# A nanobody against a Halomonas RNA 2',3'-cyclic phosphodiesterase

Let's begin with the surface the nanobody covered. On the RNA 2',3'-cyclic phosphodiesterase from Halomonas, it was a mostly helical patch, running from a proline and an alanine, past two glutamates, to a threonine, an isoleucine and a histidine. All structures and binding outcomes here were computed rather than measured.

Target sequence: MRLFFALWPDPALRERLETLAIQAQHRCGGKRTATDKLHLTLAFLGEVPPHQVTPLVETTHQLTGPAGTWTLDRLGHFPRGGVVWAGSATAPESLAAFQKRLWSALAPLGFTPPRHAFRPHVTLVRKASRPVQADADDALPLVWPLGSASLVHSAVDGPGRRYVTLARTAPRGG

Starting nanobody: QVQLVESGGGLVQAEGSLRLSCLVSGDIKRVNSMGWYRQAPGKQREFVARIRKSGSTLYADSVRGRFTISKDNSKKTLYLQMGSLQPEDTAVYYCRLLGGKLYWGQGTQVTVSS

The two are predicted to dock like this:
């Protein structure tokens, strides 16, 4: 199964990200991320053998999600794939700490973090034909209240992907 | 160019209903979505509801189940049916059109008395 960990925006934040994606597509071309697929990827696990899925679900239930907020303060791009994204230069401390806890919890199951630094971002557009330019009219900054993280299955669905949540981190205590 | 004119605001008692309208003038080809936002005194403008060209709707959690967004393409009009109104719904309501660029209406006042 193709699995990853993600944060999902609430309806108001999802609408704000949808607006950014539509504007980015207008300016840069490319294919816009569908509104229901807008998310922050915390960890990509790739193809996971079926026998590891239950341990991953159990591990997920024992984690508590990140606290605090994430401020998305810029648009950026990755040249490979023509990706235009919204995000920040660095992760806030609470998000970076959670991502470190996540990889530590995954290590006994044989998963290792990527070699590059964590750069939190939300993909807005892929296959953009023009470079992204920061503009004073952008709807940034956005404030993302952090909370539950999800273990997600990226299932094949015709020519695309369907995202199915398998587990969520434990609720934060009172 | 594109202009948005809201109407239907006013004073209403708690538990009452209002229907807001937003008349769109100009060329509305290639509209991605239209929506309603609101701003109470001393607060930031907040999302209420939006409807995509496809008819797909999205609502803020605070209004889901009480408000219904709809459109009539032949009349170039966006609607917000507001039911079970409460004093916390008191705000200026703004129509927004997104078609690559953002267009805003002037707003219409909704006041809900207790």

Numbering is sequential along each chain, with no antibody scheme. At the outset, the binder's Arg50 and Arg96 formed salt bridges with the target's Glu18 and Glu15, respectively. Its framework residues Tyr37, Phe47 and Asp61 together covered target Pro11, Ala12 and Glu15. This was our first working design, the best so far, against which variants were compared.

## Arg50 to Tyr

In CDR2, tyrosine replaced the arginine paired with target Glu18. Predicted binding was greatly reduced, and no reliable pose emerged. The likely cost was the salt bridge, which a neutral ring cannot form.

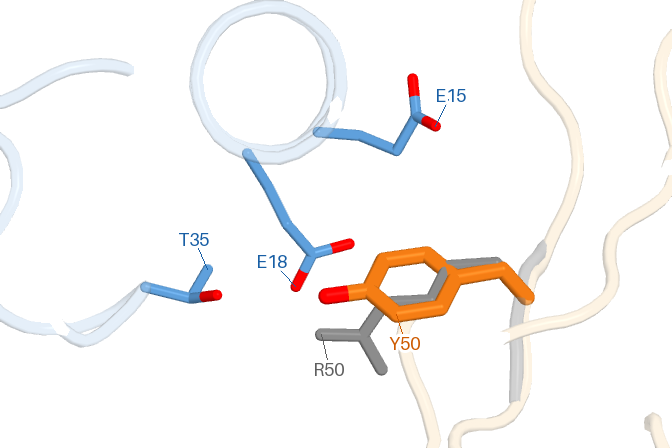
Arg50 (gray) to Tyr (orange), overlaid on the earlier pose, with target Glu15, Glu18 and Thr35 in blue. Each close-up shows one of several predicted models, with close polar atoms joined by dashes; some don't hold up in repeat predictions, and the text doesn't count them.

## Arg50 to Val

The same partner of target Glu18 next became a small, branched valine. This variant scored far below the working design and could not be placed confidently. With large and small neutral residues faring alike, the missing positive charge seemed the common cause.

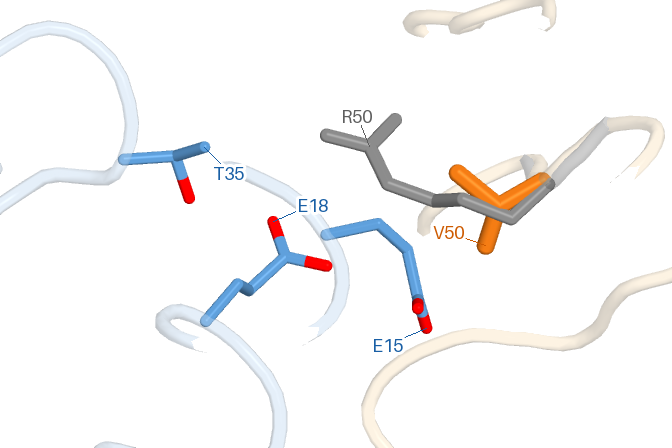
Arg50 to Val, overlaid on the earlier pose near target Glu15, Glu18 and Thr35.

## Leu58 to Gly

Further along CDR2, Leu58 rested against target Pro11 and Glu15. With glycine there, predicted affinity was much lower. The pose became uncertain, probably because removing the side chain left a gap in the packing.

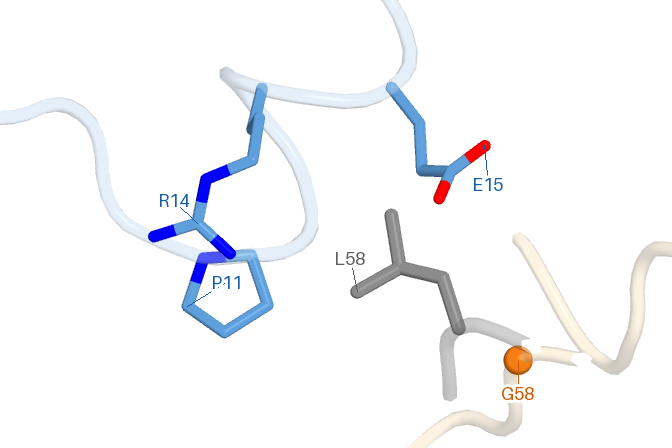
Leu58 to Gly, with target Pro11, Arg14 and Glu15.

## Gly100 to Leu

Now to CDR3, where Gly100, which only brushed target Ile22, Gln23 and His26, became leucine. The variant ranked lower. It had no dependable pose, and those faint original contacts did not explain the loss.

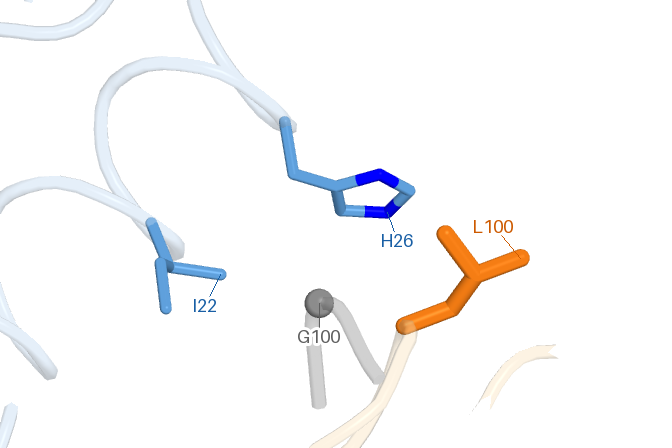
Gly100 to Leu, beside target Ile22 and His26.

## Leu98 to Thr

Leu98 of CDR3 lay against target Thr19 and Ile22. When it became threonine, the modelled interface deteriorated sharply. No clear pose remained, and a polar hydroxyl may have been a poor match for the target's isoleucine.

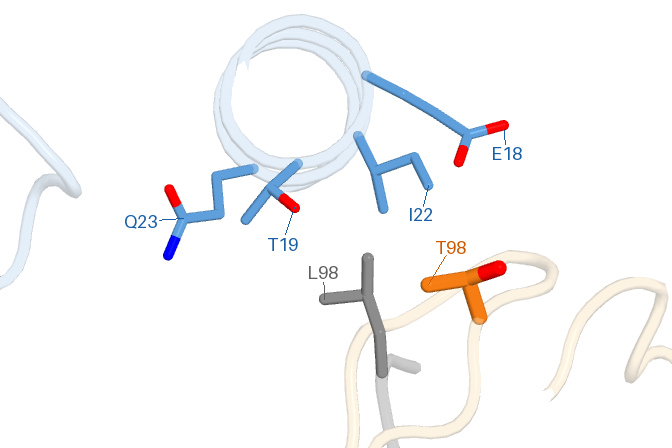
Leu98 to Thr, with target Glu18, Thr19, Ile22 and Gln23.

## Asn32 to Asp

In CDR1, Asn32 touched target Ile22, and aspartate offered a similar shape with a negative charge. Predicted binding was improved, and this became the working design. Asp32 kept that contact, while binder Arg30 gained a hydrogen bond to target His26. The charge may have suited the target's nearby Arg32, although no salt bridge appeared.

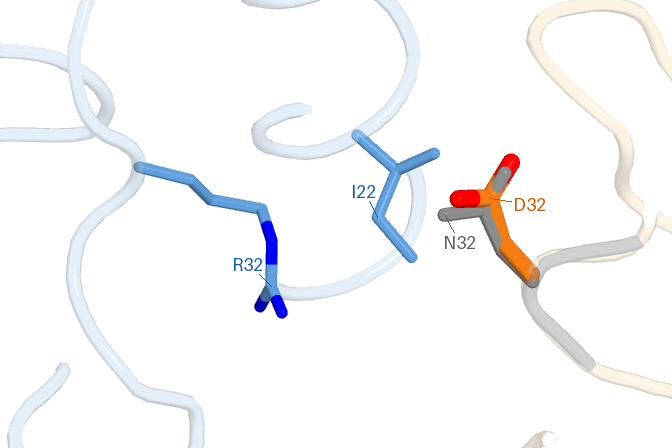
Binder Asn32 to Asp, with target Ile22 and Arg32.

## Leu102 to Ile

Leu102, a CDR3 residue packed against target Thr19, became its isomer isoleucine. The variant scored above the working design and replaced it. Ile102 only grazed target Thr19 and Gln23, but target His26 gained packing from binder Arg30 and a hydrogen bond from binder Asp32. The benefit was perhaps indirect, a small shift in how the loops sat.

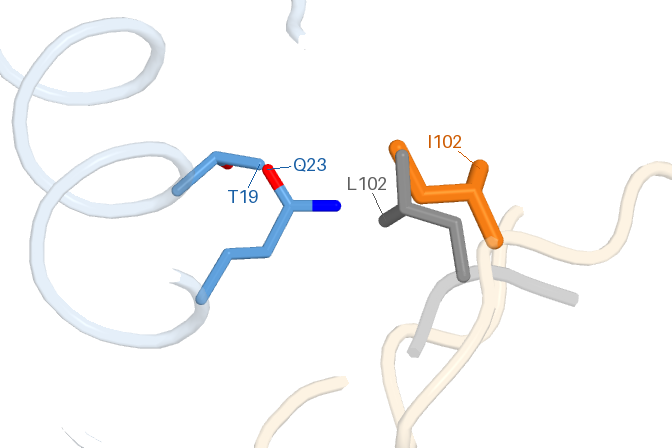
Leu102 to Ile, near target Thr19 and Gln23.

## Asp32 to Tyr, Arg52 to Tyr and Gly99 to Ala

Here the binder received tyrosines at 32 and 52 and alanine at 99. Asp32 had contacted target Ile22 and His26, Arg52 in CDR2 had sat near the like-charged target Arg32, and Gly99 in CDR3 had no lasting partner. The combination ranked far lower.

The nanobody adopted a different pose, with Tyr52 against target Glu15 and Arg16. Tyr32 still met target Ile22 but lacked the hydrogen bond to His26, and Ala99 made no steady contact. Two bulky rings may have disfavored the original fit.

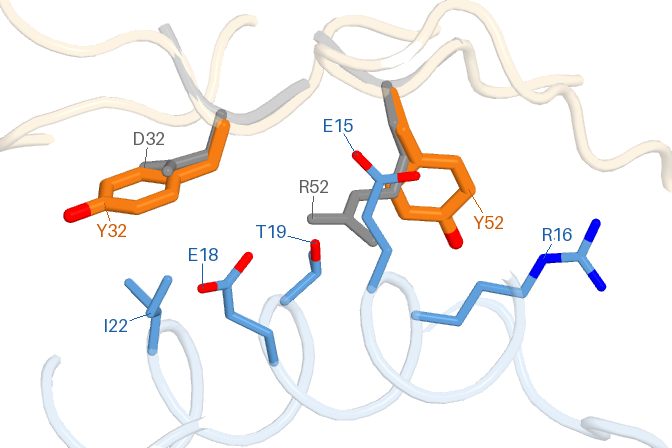
Arg52 to Tyr and Asp32 to Tyr, with the old binder overlaid on the new pose near target Glu15, Arg16 and Ile22.

## Arg52 to Tyr, Leu58 to Lys and Leu98 to Val

Tyrosine again replaced the binder arginine near target Arg32. Meanwhile Leu58, on target Pro11 and Glu15, became lysine, and Leu98, on target Thr19 and Ile22, became valine. Predicted affinity fell steeply, leaving no trustworthy pose. Putting a charge at a packing site like 58 was one plausible cause, but no substitution was isolated.

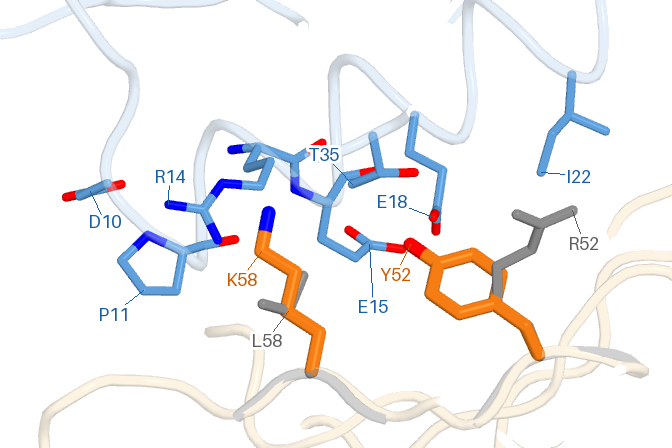
Arg52 to Tyr and Leu58 to Lys, overlaid on the earlier pose near target Pro11, Arg14, Glu15 and Glu18.

## Lys29 to Gly and Leu58 to Arg

Lys29 in CDR1, which had no stable target contact, became glycine, and arginine replaced Leu58 over target Pro11 and Glu15. The pair scored far below the working design. Its placement was unresolved. Arginine may have packed poorly or been repelled by target Arg14, though the glycine could also have loosened CDR1.

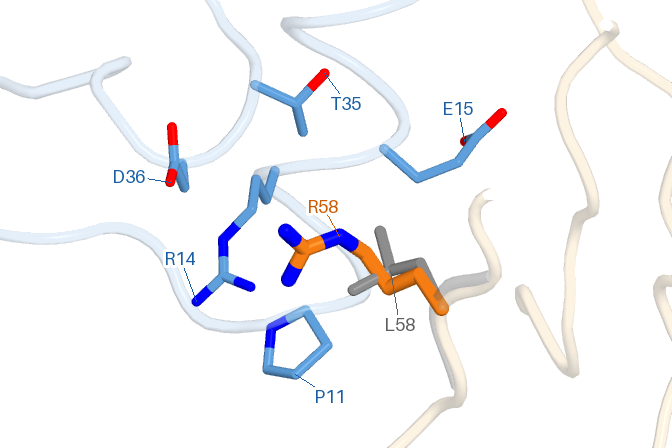
Leu58 to Arg, overlaid on the earlier pose near target Pro11, Arg14 and Glu15.

## Asp32 to Glu and Arg52 to Phe

Glutamate lengthened the binder's Asp32, the partner of target Ile22 and His26, while phenylalanine replaced Arg52 near target Arg32. Predicted binding was strongly reduced, and no convincing pose was found. The longer acid may have overshot its hydrogen bond, or the ring may have crowded the interface.

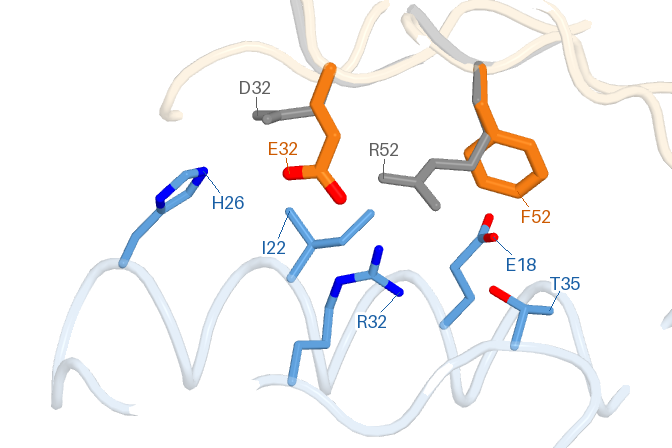
Arg52 to Phe and Asp32 to Glu, overlaid on the earlier pose near target Ile22, His26 and Arg32.

## Arg52 to Gly, Leu98 to Val and Ile102 to Val

This time three binder side chains shrank. Arg52, near target Arg32, became glycine, and valines replaced Leu98, on target Thr19 and Ile22, and Ile102, at the edge of target Thr19 and Gln23. The modelled interface improved, and all three were carried forward.

Gly52 had no steady partner, Val98 kept both packing contacts, and Val102 skimmed target Thr19. Binder Arg50 added packing against target Glu15, and the backbone of binder Gly99 gained a hydrogen bond to target His26. Relief of charge repulsion was a reasonable explanation, but the credit belonged to the group.

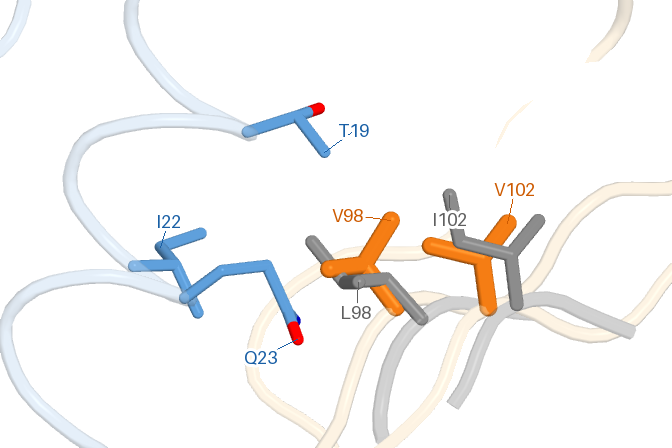
Leu98 to Val and Ile102 to Val, with target Thr19, Ile22 and Gln23.

## Asp32 to Met

Back in CDR1, methionine replaced the aspartate that touched target Ile22 and hydrogen-bonded to His26. The variant ranked much lower, without a reliable pose. Because this substitution came alone, it was better evidence that the position favored a short, polar side chain.

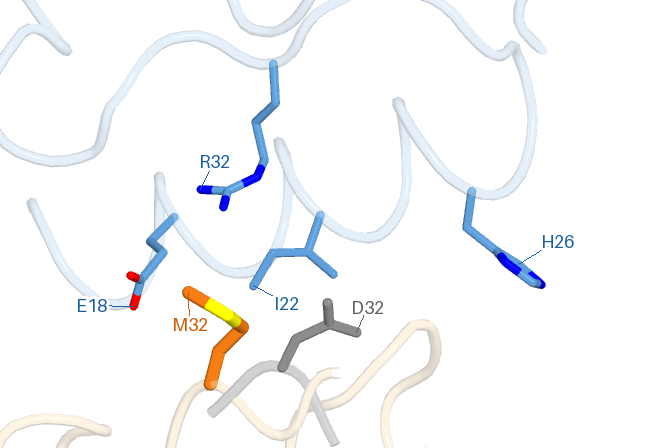
Binder Asp32 to Met, with target Glu18, Ile22, His26 and Arg32.

## Asp32 to Asn, Ser33 to Thr and Gly99 to Glu

The binder's Asp32, still on target Ile22 and His26, reverted to asparagine. Its neighbor Ser33, lightly touching target Glu18, became threonine, and Gly99, whose backbone hydrogen-bonded to target Gln23 and His26, became glutamate. Predicted affinity was far lower, and the pose was uncertain. The reversion may have undone an earlier gain, and a side chain at 99 may have disturbed the backbone bonds, but the effects could not be separated.

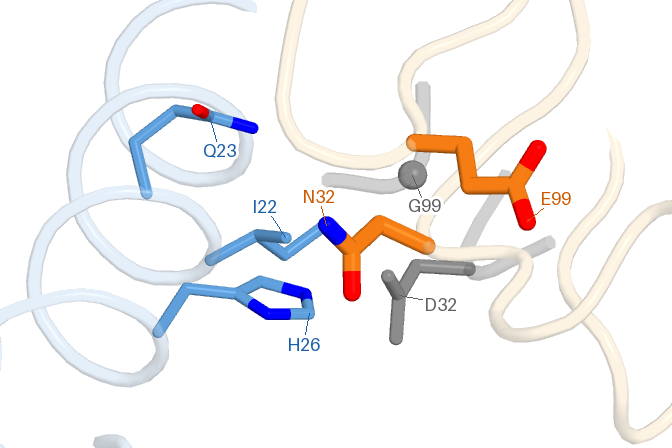
Asp32 to Asn and Gly99 to Glu, overlaid on the earlier pose near target Ile22, Gln23 and His26.

## Arg30 to Asp and Gly100 to Lys

Arg30 in CDR1, which leaned on target His26, became aspartate, while Gly100, just reaching target Gln23 and His26, became lysine. Predicted affinity was higher, and both joined the working design.

Lys100 now packed against target His26, Asp30 only brushed it, and binder Gly99 lost its hydrogen bond to it. Lysine's flexible chain seemed to take over the arginine's packing role, although either substitution could have supplied the gain.

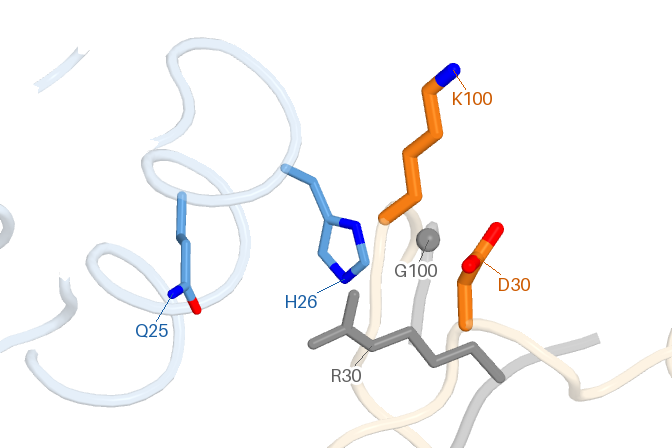
Arg30 to Asp and Gly100 to Lys, with target Gln25 and His26.

## Tyr59 to Arg

Arginine replaced Tyr59 of CDR2, which made only glancing contact with target Pro11. Predicted binding was essentially unchanged, so the working design kept its tyrosine. Arg59 touched the proline just as lightly, suggesting a peripheral position.

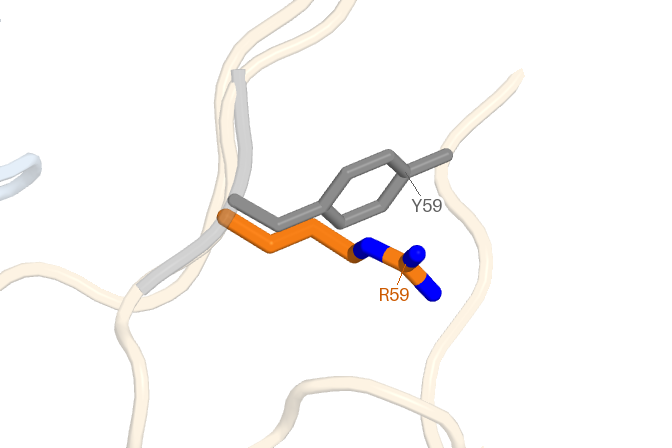
Tyr59 to Arg, with no target residue close enough to be drawn.

## What this target wants from a binder

The best design came from the Arg30 to Asp and Gly100 to Lys variant, which also carried Asp32, Gly52, Val98 and Val102. It ranked far higher than the start, with a confidently predicted interface.

Final nanobody: QVQLVESGGGLVQAEGSLRLSCLVSGDIKDVDSMGWYRQAPGKQREFVARIGKSGSTLYADSVRGRFTISKDNSKKTLYLQMGSLQPEDTAVYYCRLVGKKVYWGQGTQVTVSS

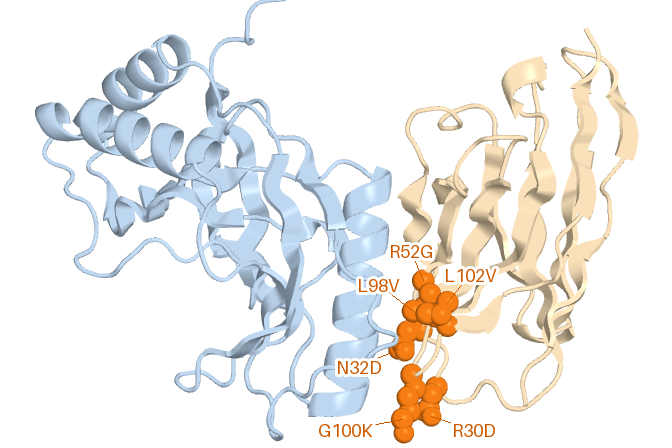
The final complex, with the target pale blue, the binder pale orange and side chains that differ from the start as orange spheres.

So what did the predictions favor? At the center, they favored positive charge facing the target's glutamates, with binder Arg50 on Glu18 and Arg96 on Glu15. Arg96 and the framework's Tyr37, Phe47 and Asp61 were never varied, so their importance rested on modelled contacts alone.

On either side, they favored aliphatic packing: leucine at binder position 58 over target Pro11, Arg14 and Glu15, and leucine or valine at 98 over target Thr19 and Ile22. Around target His26, they preferred a short hydrogen-bonding aspartate at binder position 32, and lysine at 100 when paired with aspartate at 30. The best design also had no positive charge at 52, near target Arg32.

The predictions argued against neutralizing binder position 50, stripping the side chain from 58, making 98 polar, or putting leucine at 100 or a long side chain at 32. Aromatic rings at 52, positive charges at 58 and replacements for Gly99 also looked worth avoiding, though these were only tried alongside other substitutions.